Mutational analysis of a minibinder against a reverse transcriptase-like protein

The target was a reverse transcriptase-like protein from Tissierellia, or possibly one domain of it: MIKAYLTWISTPYEGEDMEIRYRIFKDEELIVKESIFEEYTKPALCGLVSMSKLLKELEKHIKDEIVVVINDGALFEMLNGTSRTKKEEVQYLGHKVRKAIDKFYNIRIENISGNHLEIQEWSNILKP

The starting design was a 64-residue minibinder: GPRPLTRADLAEFERYLLRYLAEGEAPSPSVVAVYRDRLRASGVEPKRSMTLSEIYEAIARAVA

Predicted complex (target, then binder):
Amino acid sequence: MIKAYLTWISTPYEGEDMEIRYRIFKDEELIVKESIFEEYTKPALCGLVSMSKLLKELEKHIKDEIVVVINDGALFEMLNGTSRTKKEEVQYLGHKVRKAIDKFYNIRIENISGNHLEIQEWSNILKP
Amino acid sequence: GPRPLTRADLAEFERYLLRYLAEGEAPSPSVVAVYRDRLRASGVEPKRSMTLSEIYEAIARAVA
């Protein structure tokens, strides 16, 4: 089983990069630890851009059982198709990311927002 | 405007890369953004998405 953890660190300031962090485990063994520096990304797109980068890395595991753990309700809604956003950029990128997810044989997105113990573990895994 | 990169900047960024490899600590996104601007000032267009190793290699090209 592949288990991936994803976060991003961004600011509202144009001209600052977003840092995308992910950690990928295979059978509880860390196999990928990465930080990607993405040129300034509008806050509403940060989660989708970050997920897109992780999904690209996960393509080599496309037939495996995959769980992706996030801590963001807005991203979760965009990924499961329940977002009510009126922003066309977000709708378009959301559609592309959902199509990318559909290529995977057995993938599940888990949102742990609101669970303090899971967030603590998630934070420890995603620290530098 | 941002100043072009020099060989001293390559050595400085090597310390960021080595610290990341040894301790897992990356430079802040604002520091990285400054290097993007300076790469452009040095005639090297940075990729939109870069790892620290890719930034180091871009700086090396800029100061060669």

All structures and binding outcomes were computed predictions, not measurements.

(1) The verdict on glutamate in place of Leu52 was poorer predicted binding than the starting design. Both side chains rested against target Phe37 from the binder's third helix, but binder Ala26 lost its contact with that ring. A carboxylate was probably a poorer partner than leucine for this nonpolar surface, and Leu52 was retained.

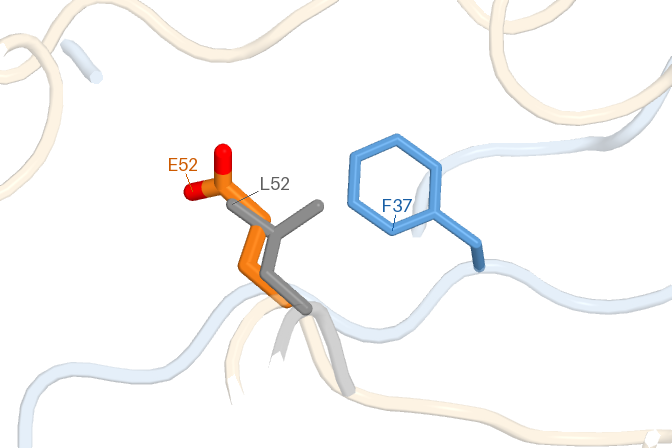
Glutamate in place of Leu52 beside target Phe37, with the old side chain gray, the new one orange and the target blue. Each close-up shows one of several predicted models, with close polar atoms joined by dashes; some don't hold up in repeat predictions, and the text doesn't count them.

(2) Leucine in place of Pro29 and histidine in place of Ala33, both in the second helix, appeared to improve predicted binding. Proline had touched only target Asp17, whereas leucine also reached Ile9, Ser10, Thr11, Met18, Glu19 and Phe37. His33 hydrogen-bonded to target Asp17, while the salt bridge from binder Arg36 moved from Asp17 to target Glu39. The broader packing was a plausible cause, although the mutations were not separated. Both were carried forward.

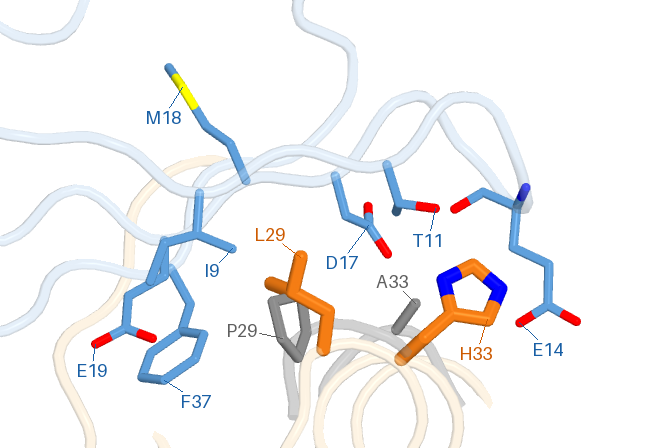
Leucine in place of Pro29 and histidine in place of Ala33, near target Ile9, Asp17, Met18 and Phe37.

(3) Judged against the best design so far, isoleucine in place of Val32 and serine in place of His33 conferred improved predicted binding. Ile32 kept valine's contact with target Phe37 and added Asp17. Ser33 lay against target Glu16 and hydrogen-bonded to the Asp17 backbone, and binder Arg36 switched its salt bridge back to Asp17, perhaps given room by the smaller serine. Both mutations were kept.

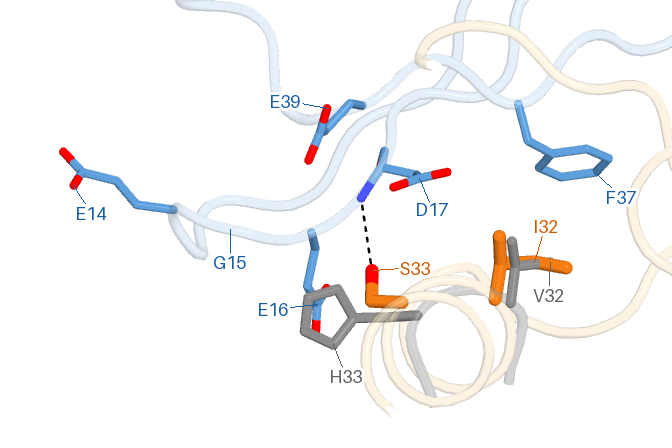
Isoleucine in place of Val32 and serine in place of His33, near target Glu16, Asp17 and Phe37.

(4) Versus the best design so far, a variant with leucine in place of Ala26 and arginine in place of Leu29 was predicted to bind about equally well. Loop residue Leu26 added contact with target Ser35. Arg29 packed less widely than leucine but hydrogen-bonded to the backbone of target Ile9 and Ser10, while binder Tyr20 let go of Ser35. Gains and losses may have cancelled, and neither mutation was adopted.

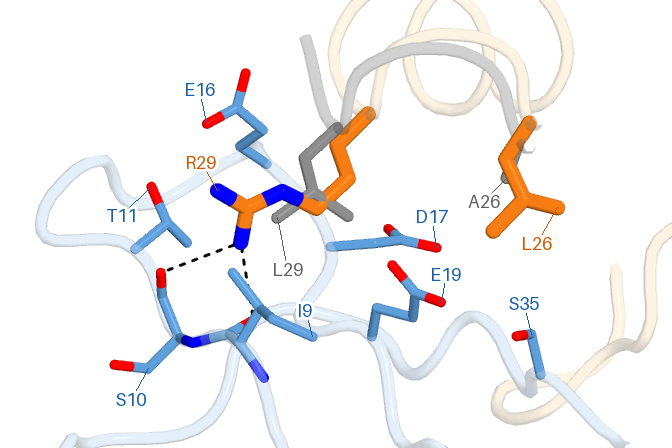
Leucine in place of Ala26 and arginine in place of Leu29, near target Ile9, Ser10 and Ser35.

(5) Glycine in place of Arg48 and alanine in place of Thr51 likely made a poorer binder, according to the prediction. In the loop before the third helix, Gly48 preserved a backbone hydrogen bond to target Glu39 but gave up the salt bridges to Glu38 and Glu39 and a bond to the Tyr40 backbone. Position 51 remained peripheral. Lost charge pairing seemed the likelier explanation, and both mutations were discarded.

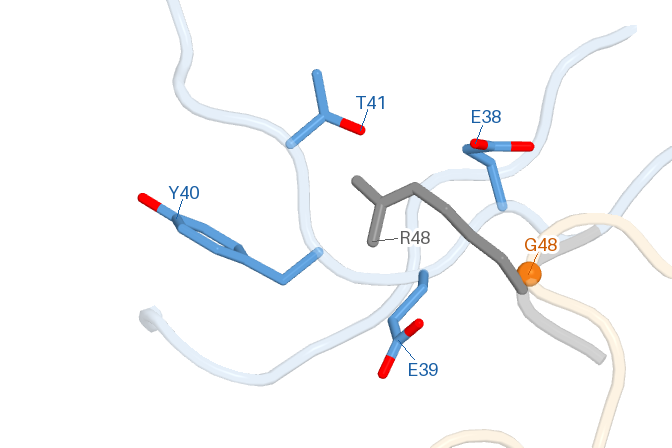
Glycine in place of Arg48, near target Glu38, Glu39 and Tyr40.

(6) When the binder took on methionine in place of Ile32 and histidine in place of Ser33, its predicted engagement with the target was impaired. Met32 touched target Phe37 but no longer Asp17, and His33 bonded to the backbone of target Gly15 instead of Asp17. Binder Leu29 also lost target Thr11. A looser fit around Asp17 may have been responsible, and the variant was set aside.

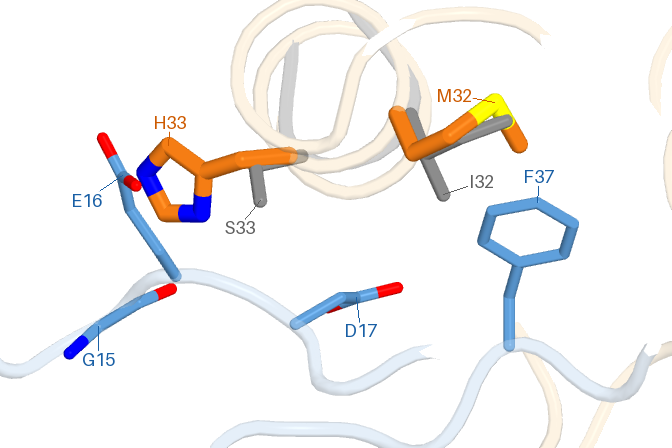
Methionine in place of Ile32 and histidine in place of Ser33, near target Gly15, Asp17 and Phe37.

(7) For arginine in place of Ser30, the predicted result was improved binding. Both residues only grazed target Glu16 from the second helix, so direct contacts did not explain the gain. A positive charge near the target's acidic Glu16 and Asp17 may have offered longer-range attraction. Arg30 was carried forward.

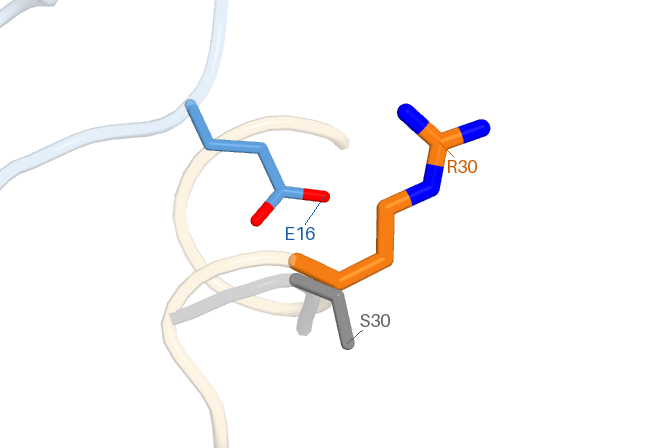
Arginine in place of Ser30, near target Glu16.

(8) Tryptophan in place of Ser49 and methionine in place of Leu52 appeared to impair predicted binding severely. The small loop serine had hydrogen-bonded to target Glu38 and Lys53. Tryptophan pressed against both, and against target Ile36, but kept only the Glu38 bond. Met52 still met target Phe37. The bulky indole may have suited this polar site poorly, although methionine could have contributed. Neither was kept.

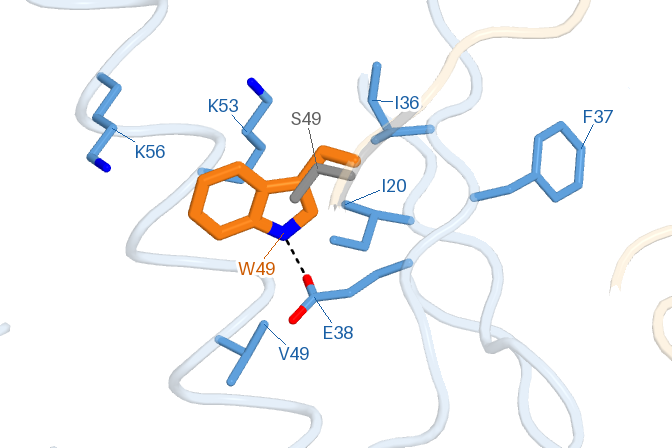
Tryptophan in place of Ser49, near target Ile36, Glu38 and Lys53.

(9) Compared with the best design so far, leucine in place of Arg40 and alanine in place of Leu52 conferred diminished predicted binding. The second helix lost a salt bridge to target Glu39, and the short Ala52 scarcely reached target Phe37. Binder Ile55 gained contact with that ring as Ala26 lost it. Either the missing charge or the reduced nonpolar cover could have mattered, and the pair was dropped.

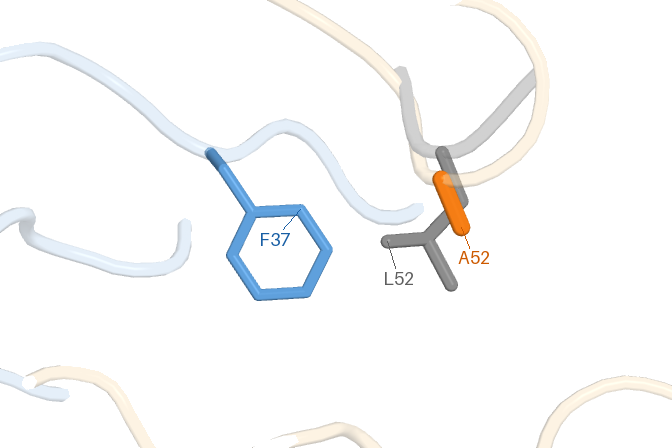
Alanine in place of Leu52, near target Phe37.

(10) Versus the best design so far, a variant with proline in place of Leu29 and alanine in place of Ser33 was predicted to bind far worse. These reversions shrank the broad contact at position 29 to target Asp17 alone and removed the serine's hydrogen bond to the Asp17 backbone. A new salt bridge from binder Arg30 to target Glu16 apparently could not compensate, and Leu29 and Ser33 stayed.

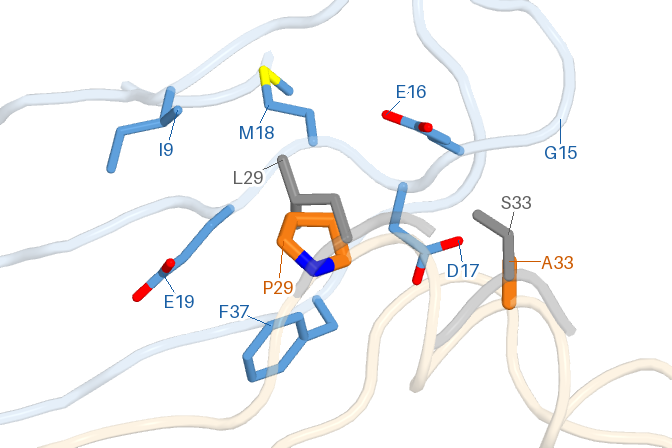
Proline in place of Leu29 and alanine in place of Ser33, near target Ile9, Glu16, Asp17 and Phe37.

(11) Phenylalanine in place of Gly24 and tyrosine in place of Arg30 made what was expected to be a far poorer binder. The old residues had brushed target Pro128 and Glu16, respectively, whereas neither ring found a stable partner. The binder shifted on the target, and Ser33 lost its bond to target Asp17. Losing the loop's glycine flexibility or the helix's positive charge may have unsettled the fit. Both mutations were rejected.

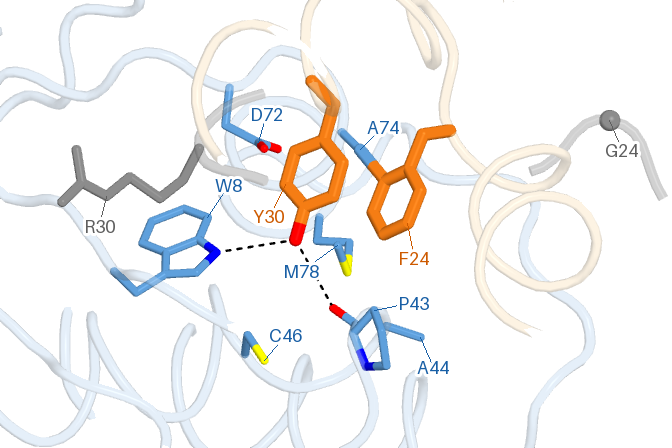
Phenylalanine in place of Gly24 and tyrosine in place of Arg30, with the old binder laid onto the new pose and target Trp8, Pro43 and Met78 drawn.

(12) When the binder took on threonine in place of Tyr20 and arginine in place of Thr51, its predicted engagement was enhanced. Thr20, in the first helix, gave up tyrosine's contact with target Ser35. Arg51 reached much farther than threonine, lying along target Glu34 and forming salt bridges with Glu34 and Glu57, which plausibly outweighed that loss. Binder Ala26 moved to target Pro128, and binder Pro27 replaced it against Phe37. Both mutations were carried forward.

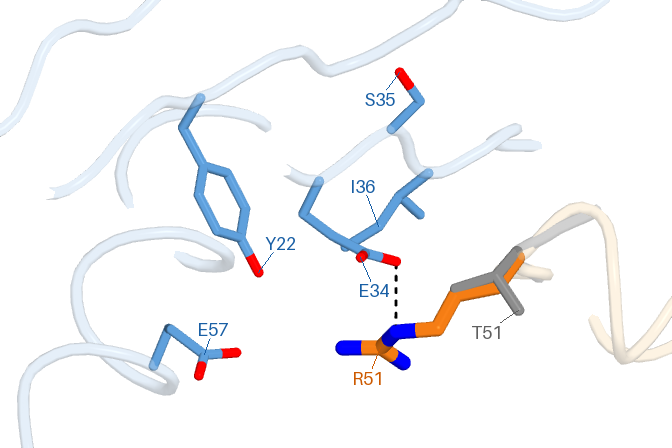
Arginine in place of Thr51, near target Glu34 and Glu57.

(13) The verdict on proline in place of Glu25 and phenylalanine in place of Met50 was much poorer predicted binding. Phe50 kept the backbone hydrogen bond to target Phe37 and added nothing. Pro25 made no lasting contact, and its neighbours Ala26 and Pro27 left target Pro128 and Phe37. Proline may have distorted this loop, although a cost from Phe50 could not be excluded. Neither was adopted.

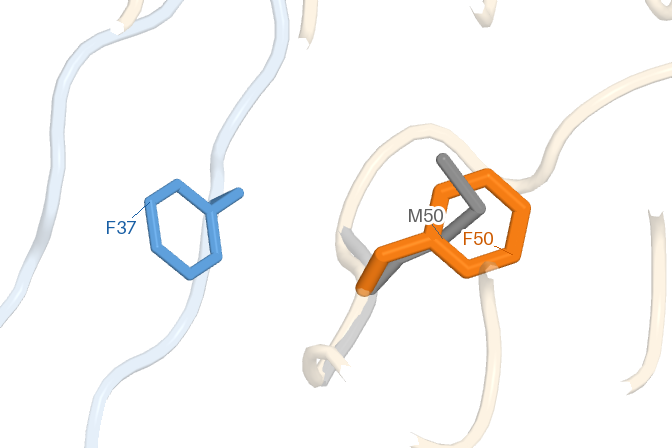
Phenylalanine in place of Met50, near target Phe37.

(14) Methionine in place of Ile55 appeared to have essentially no effect on predicted binding. This third-helix position lost its contact with target Phe37, while binder Ile32 regained target Asp17. The lost contact was perhaps minor or offset, and Ile55 was retained.

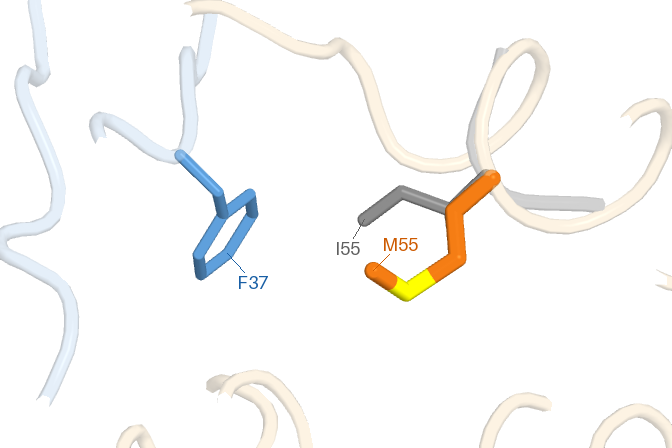
Methionine in place of Ile55, near target Phe37.

(15) Judged against the best design so far, glutamine in place of Leu29 and tyrosine in place of Arg51 conferred greatly diminished predicted binding. Gln29 hydrogen-bonded to the backbone of target Ile9 and Asp17 but no longer packed against Ser10, Thr11, Met18 or Phe37. Tyr51 lay against target Glu34 and Ile36 without arginine's salt bridges. The new contacts seemingly could not replace the lost packing and charge pairing, and the variant was discarded.

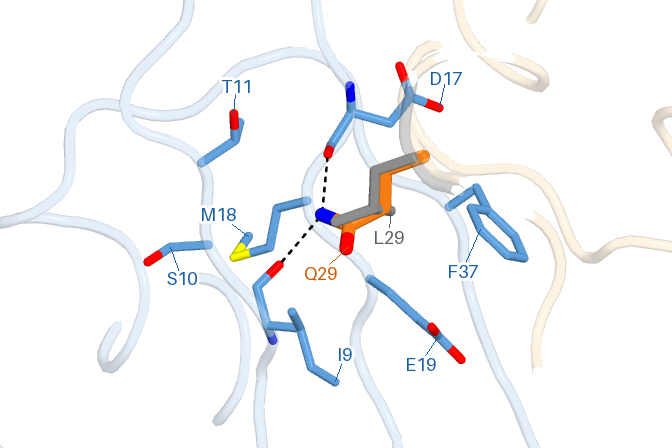
Glutamine in place of Leu29, near target Ile9, Asp17 and Glu19.

(16) Versus the best design so far, phenylalanine in place of Leu29 gave a variant predicted to bind far worse. The ring retained only target Ile9, Glu19 and Phe37 among leucine's partners, and binder Ala26 and Pro27 lost their contacts. This single mutation suggested that hydrophobicity alone was insufficient, with a rigid, flat ring fitting less well than a branched chain. Leu29 stayed.

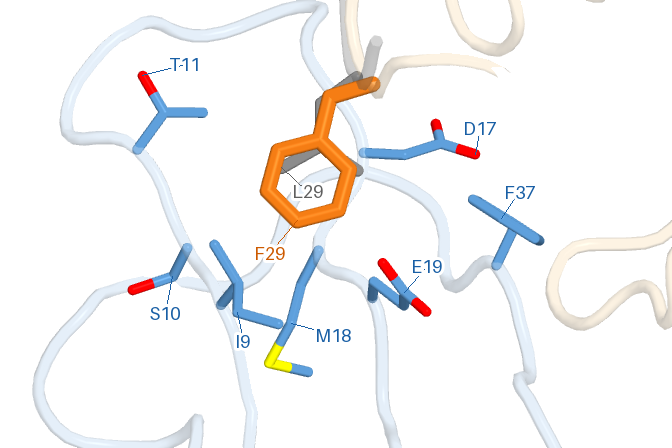
Phenylalanine in place of Leu29, near target Ile9, Glu19 and Phe37.

(17) Valine in place of Gly24 and glutamine in place of Ala26 likely made a far poorer binder, according to the prediction. Val24 found no consistent partner, Gln26 exchanged target Pro128 for a hydrogen bond to Glu19, and binder Pro27 left target Phe37. Binder Glu23 did gain a salt bridge to target Lys33, but the loop may have needed a conformation that favored glycine. Neither mutation was kept.

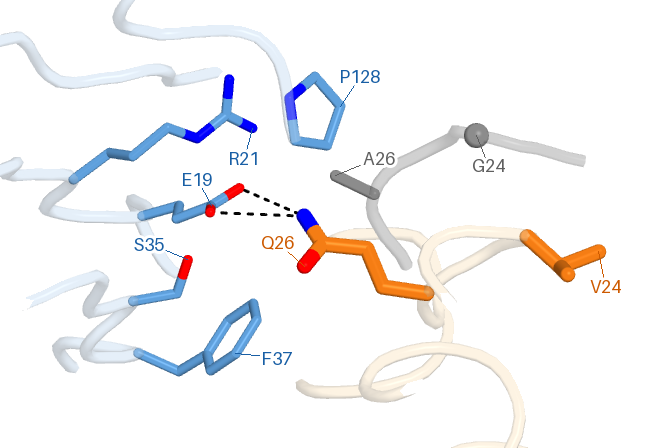
Valine in place of Gly24 and glutamine in place of Ala26, near target Glu19, Phe37 and Pro128.

(18) With methionine in place of Ala26 and phenylalanine in place of Leu52, the binder's predicted engagement was impaired. Met26 kept target Pro128 and added Glu19 and Phe37, Phe52 remained against Phe37, and binder Arg36 gained a salt bridge to target Glu39. The contacts thus did not account for the decline. The variant was set aside.

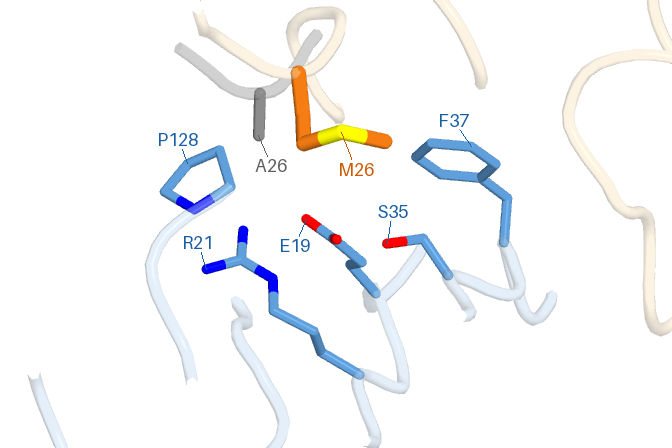
Methionine in place of Ala26, near target Glu19, Phe37 and Pro128.

(19) For glutamate in place of Arg30 and glycine in place of Arg48, the predicted result was much poorer binding. In the best design so far, Arg30 paired with target Glu16, and Arg48 with target Glu38 and Glu39. The variant could not be placed reliably, so its contacts were unknown. Removing two positive charges and adding a negative one probably disfavored this acidic surface, and both arginines were retained.

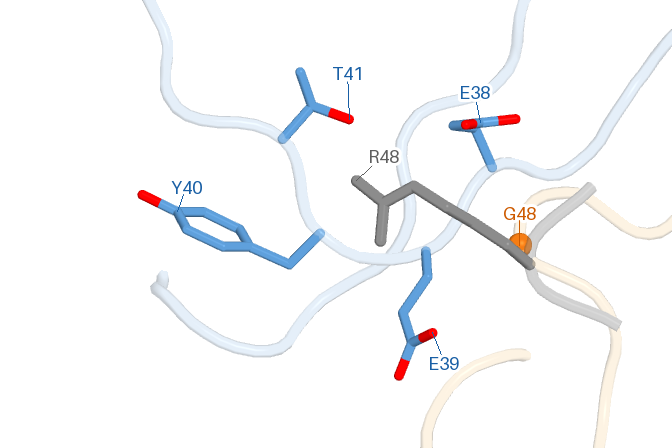
Glycine in place of Arg48 near target Glu38, Glu39 and Tyr40, with the variant laid onto the earlier design's pose.

The best design overall was variant 12, which differed from the start by Thr20, Leu29, Arg30, Ile32, Ser33 and Arg51. Its interface was modelled with confidence, and it was predicted to bind far better than the starting design. Its sequence was: GPRPLTRADLAEFERYLLRTLAEGEAPSLRVISVYRDRLRASGVEPKRSMRLSEIYEAIARAVA

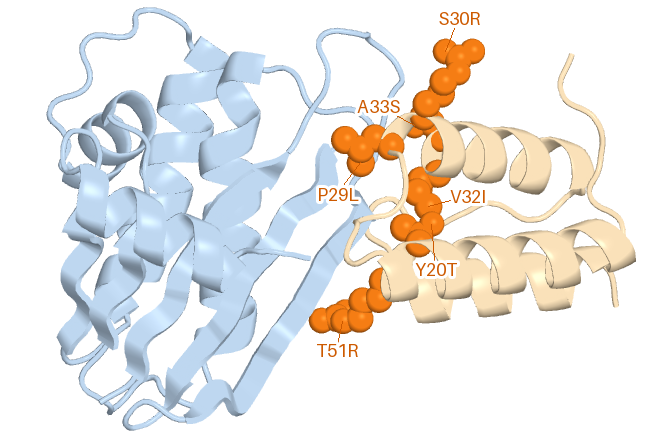
The final complex, with the target pale blue, the binder pale orange and the side chains that differ from the start as orange spheres.

The predictions favored aliphatic packing around target Phe37, bordered by positive charge. On the binder, Leu29 spanned the patch formed by target Ile9 to Thr11, Asp17 to Glu19 and Phe37, while Pro27, Ile32, Leu52 and the apparently less critical Ile55 also covered the ring. Binder arginines matched the target's acids: Arg30 with Glu16, Arg36 with Asp17, Arg40 with Glu39, Arg48 with Glu38 and Glu39, and Arg51 with Glu34 and Glu57. Small hydrogen-bonding serines suited binder positions 33 and 49, and the backbone at 48 and 50 bonded to that of target Glu39 and Phe37.

In the binder, the predictions disfavored phenylalanine at 29 and glutamate at 52, each tested alone. Paired mutations argued, less directly, against removing interface arginines, placing proline or glutamine at 29, adding bulk at 49, or altering Gly24, Glu25 or Met50. Extra contacts from larger side chains did not in themselves ensure better predicted binding.